The target was the YjeF N-terminal domain of chicken (Gallus gallus) Enhancer of mRNA-decapping protein 3.

Target sequence: SYELHKKLLSVAEKHGLTLERRLEMTGVCASQMALSLLGGPNRLNPKNVHQRPTVALLCGPHVKGAQGISCGRHLSNHDVHVILFLPNFVKMLESITNELNLFSSTQGQQVSSVKDLPDTPVDLVINCLDCHENAFLRDQPWYKAVVDWANQNRAPVLSIDPPISEMEQGIDAKWSLALGLPLPLGERAGRVYLCDIGIPQKVFQ

Starting nanobody, numbered sequentially along its chain: QLQLVESGGGLVQAGGSMRLSCAASRNIDDYNTGWHRQAPGKQRELVAKISNGKISYADSVKGRFTISRDNTKNTVYLQMNSLKVEDTAVYYCAAFDRVTFELYWGQGTQVTVSS

Nothing was measured at the bench; all structures and all effects on binding were computed predictions.

For the G34M variant, altered in CDR1, predicted affinity fell far below that of the starting design, which served as the running best. The glycine had only grazed target F136, and with methionine the binder could not be placed on the target with confidence. Target F136 was already surrounded by binder N32, K49, A94, F96 and L103, so a long side chain may have taken space that its ring needed. The replacement was dropped.

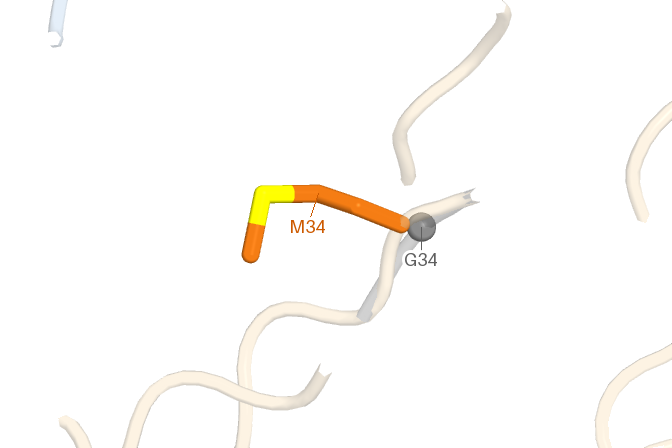
G34M with the old binder laid onto the new pose, the old side chain gray and the new one orange; target residues are blue in close-ups, but none is near enough to appear here. Dashes in these pictures mark polar contacts in a single prediction; some don't hold up in repeat predictions, and the text doesn't count them.

The binder bearing T100D, in CDR3, was predicted to stick to the target far worse than the running best. The threonine had lightly touched target V90 and K91, whereas the aspartate variant had no reliable binding geometry. An acid beside a lysine can form a salt bridge, but aspartate is also costly to strip of water and lacks the branch with which threonine restricts a backbone. Either cost may have applied, and T100 stayed.

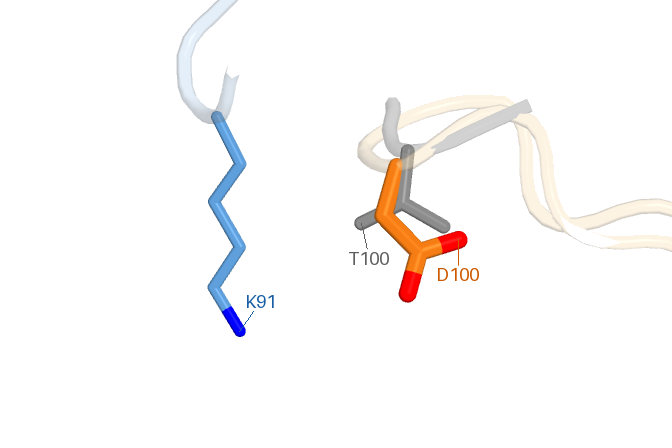
T100D with target K91, the old binder laid onto the new pose.

Given T33Y in CDR1 together with A94Y and V99M in CDR3, the binder was expected to bind far worse. Binder A94 had rested against target F136, T33 had brushed the same ring, and V99 had brushed target V90. No trustworthy complex emerged afterwards. Crowding of target F136 by two new tyrosines was a plausible cause, although no single replacement could be blamed. All three were discarded.

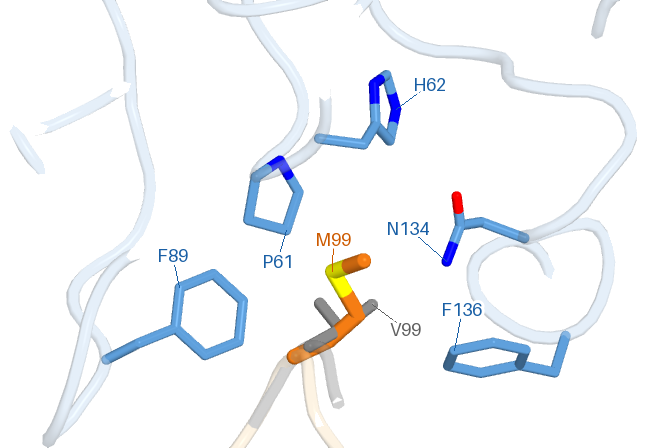
V99M with target P61, H62, F89, N134 and F136, the old binder laid onto the new pose.

With G34I, the binder was expected to bind much less tightly. As with methionine, the faint contact between glycine and target F136 gave way to an uncertain placement of the whole binder. A flexible hydrophobic side chain and a branched one had now fared alike, suggesting that this CDR1 position needed the small size or backbone freedom of glycine. G34 was retained.

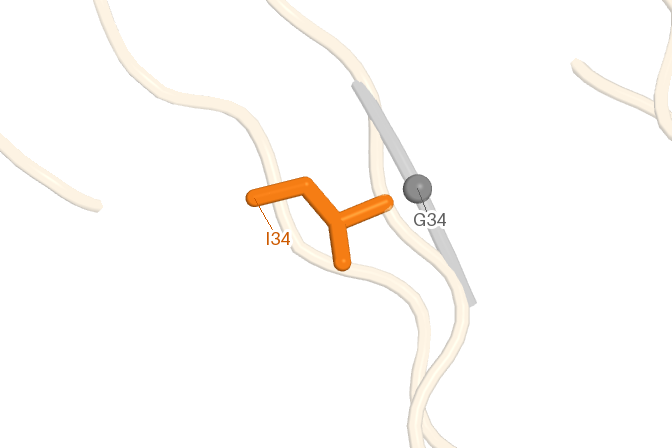
G34I, the old binder laid onto the new pose, with no target residue near enough to draw.

Predicted affinity after I28L in CDR1, with R98I and V99E in CDR3, stood about level with that of the running best. Binder position 28 had no stable target contact in either form, and position 98 still only skimmed target Q140. E99, however, settled against target V90 and made a backbone-to-backbone hydrogen bond with it.

Elsewhere, binder F101 gained contact with target P87, and binder L103 traded target N134 for E133. Binder L46 and A94 lost their contacts with target A135 and F136, respectively, and binder R44 came near the like charge of target K6. Gains and losses may have cancelled, and the starting design remained the running best.

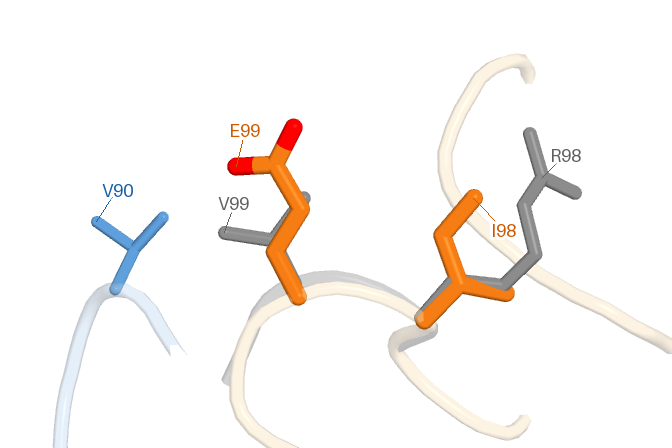
V99E and R98I with target V90, the old binder laid onto the new pose.

For the variant with I28L, R98L and V99D, computed affinity rose relative to the running best. Binder L28 made no lasting target contact, and L98 touched target Q140 as lightly as arginine had. D99 lay against target V90 and formed the backbone hydrogen bond that valine had lacked, while binder framework residue W105 gained contact with target E133.

An exposed loop such as the one holding target V90 can offer unpaired backbone groups to a partner. Here that pairing came without the losses seen in the preceding variant, which may explain the gain, though the credit belonged to the set. All three replacements were carried forward.

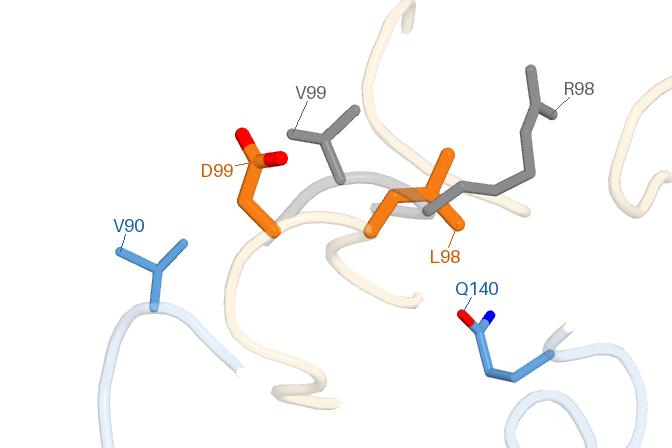
V99D and R98L with target V90 and Q140.

The binder bearing D30N, in CDR1, was predicted to stick about as well as the new running best. Neither the acid nor the amide held a steady contact with the target. Elsewhere, binder Q43 gained a hydrogen bond to target H132 and binder F101 reached target P87, but binder K49 approached the like charge of target R138 and binder W105 left target E133. These shifts brought no clear net benefit, and the variant was set aside.

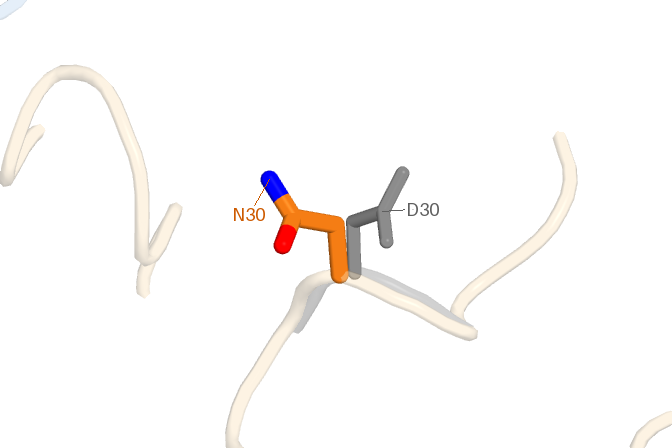
D30N, with no target residue near enough to draw.

Given D99S, the binder was expected to bind much as the running best did. Serine kept the backbone hydrogen bond with target V90, although it no longer packed against that residue. Binder Q43 gained a hydrogen bond to target S165 and binder F101 met target P87, while binder F96 and W105 lost contact with target L137 and E133, respectively. A backbone bond requires no side-chain charge, which may be why a small neutral residue served about as well. D99 stayed.

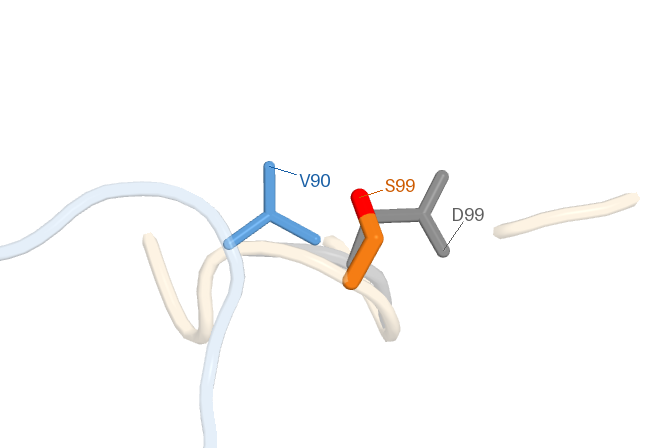
D99S with target V90.

With S51N in CDR2, and T100M and E102Q in CDR3, the binder was expected to bind far less tightly. Beforehand, binder S51 had pressed against target D139 and hydrogen-bonded to it, binder T100 had leaned on target K91, and binder E102 showed no stable contact in this comparison. Afterwards the complex could not be modelled with confidence. Asparagine may have been too long for a site that suited a small hydroxyl, or the loss of threonine may again have hurt, but the effects could not be separated. None was kept.

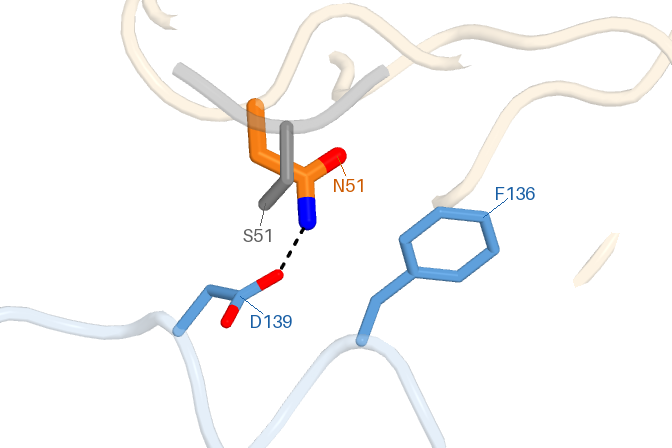
S51N with target F136 and D139.

Predicted affinity after F101Y, in CDR3, stood slightly above that of the running best. Phenylalanine had lain against target P61 and F89. Tyrosine preserved those contacts, also packed against target L137, Q140 and W142, and hydrogen-bonded to that tryptophan. The site seemed to suit an aromatic ring with a polar tip, since it offered nonpolar surface with a hydrogen-bonding partner close by. Y101 joined the running best.

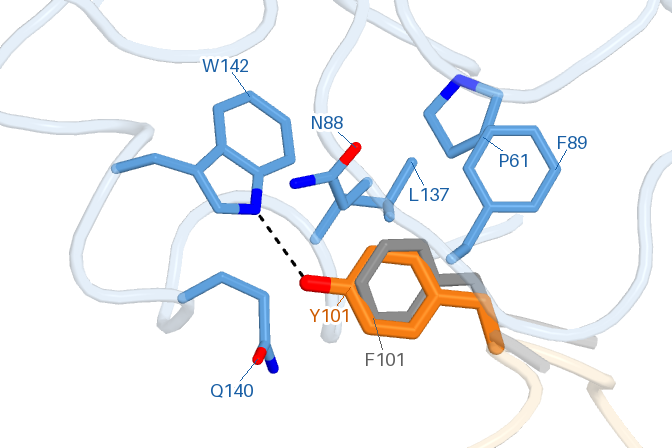
F101Y with target P61, N88, F89, L137, Q140 and W142.

For the E102Y variant, at the next CDR3 position, predicted affinity rose. In the running best the glutamate had formed a salt bridge with target K91, whereas the tyrosine made no steady target contact, so the contacts did not explain the gain. Exposed salt bridges often contribute little, because water already satisfies both charges, and this one had not appeared in every comparison. That may have made it cheap to lose. Y102 was carried forward.

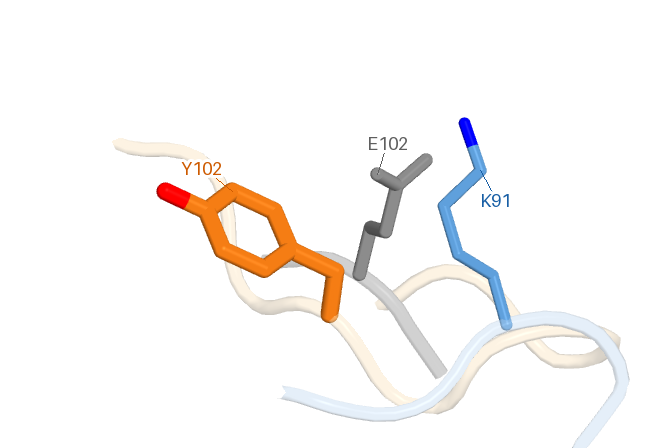
E102Y with target K91.

The binder bearing D99E was predicted to stick to the target worse than the running best. Glutamate kept the packing and backbone bond with target V90 and added a backbone bond with target K91, but binder Y101 lost its contact with target Q140. The longer side chain may have shifted CDR3 unfavorably, although the contacts alone did not establish this. An added hydrogen bond was no guarantee of a better prediction, and D99 was retained.

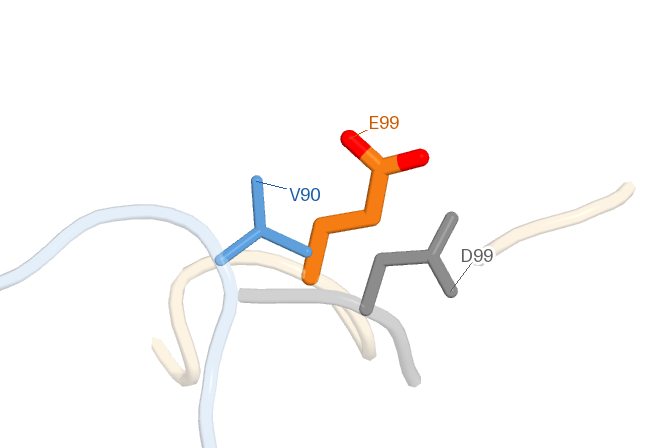
D99E with target V90.

Given T33L, in CDR1, the binder was expected to bind about the same. Leucine, like threonine, only grazed target F136, so its extra hydrophobic surface apparently found little to cover. Binder Q43 gained a hydrogen bond to target H132 and binder Y102 met target K91 and L93, while binder Y101 lost target Q140. That loss came here without a predicted penalty, a reason for caution in blaming it for the D99E result. T33 stayed.

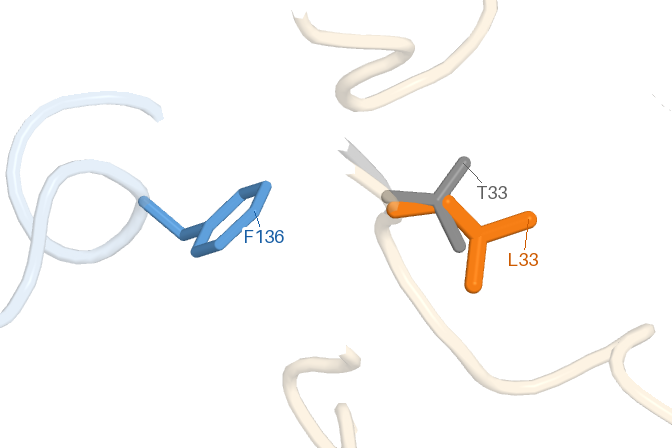
T33L with target F136.

With D30N, now on a running best that included Y101 and Y102, the binder was expected to bind slightly more tightly. Once again neither residue had a stable target contact, so the contacts offered no explanation. Removing a negative charge may have acted indirectly, but the same replacement had been neutral earlier, and the small gain supported no general rule. N30 was kept.

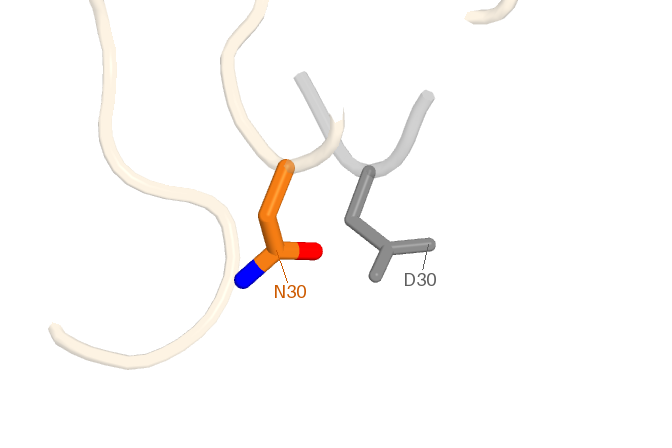
D30N, with no target residue close enough to be shown.

The best design overall carried I28L, D30N, R98L, V99D, F101Y and E102Y. It was predicted to bind far better than the starting nanobody, with moderate confidence in the modelled interface.

Final sequence: QLQLVESGGGLVQAGGSMRLSCAASRNLDNYNTGWHRQAPGKQRELVAKISNGKISYADSVKGRFTISRDNTKNTVYLQMNSLKVEDTAVYYCAAFDLDTYYLYWGQGTQVTVSS

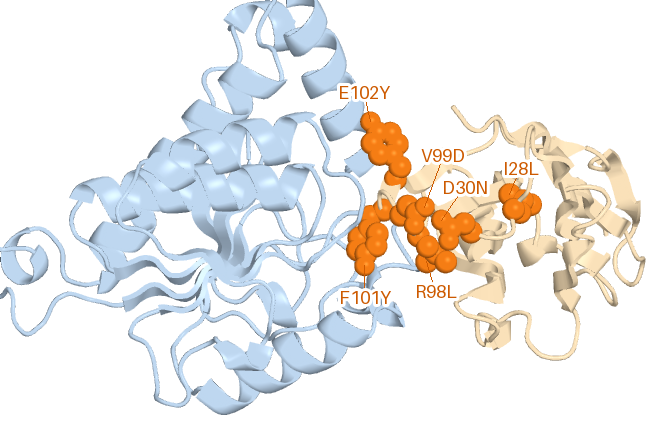
The whole final complex, with the target pale blue, the binder pale orange and the side chains that differ from the start as orange spheres.

Taken together, the predictions favored a binder that enclosed target F136 without crowding it. Binder N32, K49, A94, F96 and L103 supplied the packing around that ring, much of it nonpolar, with glycine best left at nearby position 34. Target D139 was met by polar partners: a positive charge at binder K49, a small hydroxyl at S51, and a hydrogen bond from N52 to its backbone. Binder framework residues added contacts, Q38 with target E3, Q43 with target I164, L46 with target A135, and R44 and W105 with target E133. Most of these positions were never varied alone, so their roles were inferred from the modelled structure.

In CDR3, the predictions favored a short polar residue at binder position 99, aspartate or serine, with its backbone paired to target V90. They also favored threonine at 100 beside target K91, and tyrosine at 101 against target P61, F89, Q140 and W142. Tyrosine at binder position 102 and, slightly, asparagine at 30 were preferred for reasons the contacts did not reveal. The predictions argued against bulky side chains at binder position 34, aspartate at 100 and glutamate in place of D99, and against the combinations T33Y, A94Y and V99M, or S51N, T100M and E102Q.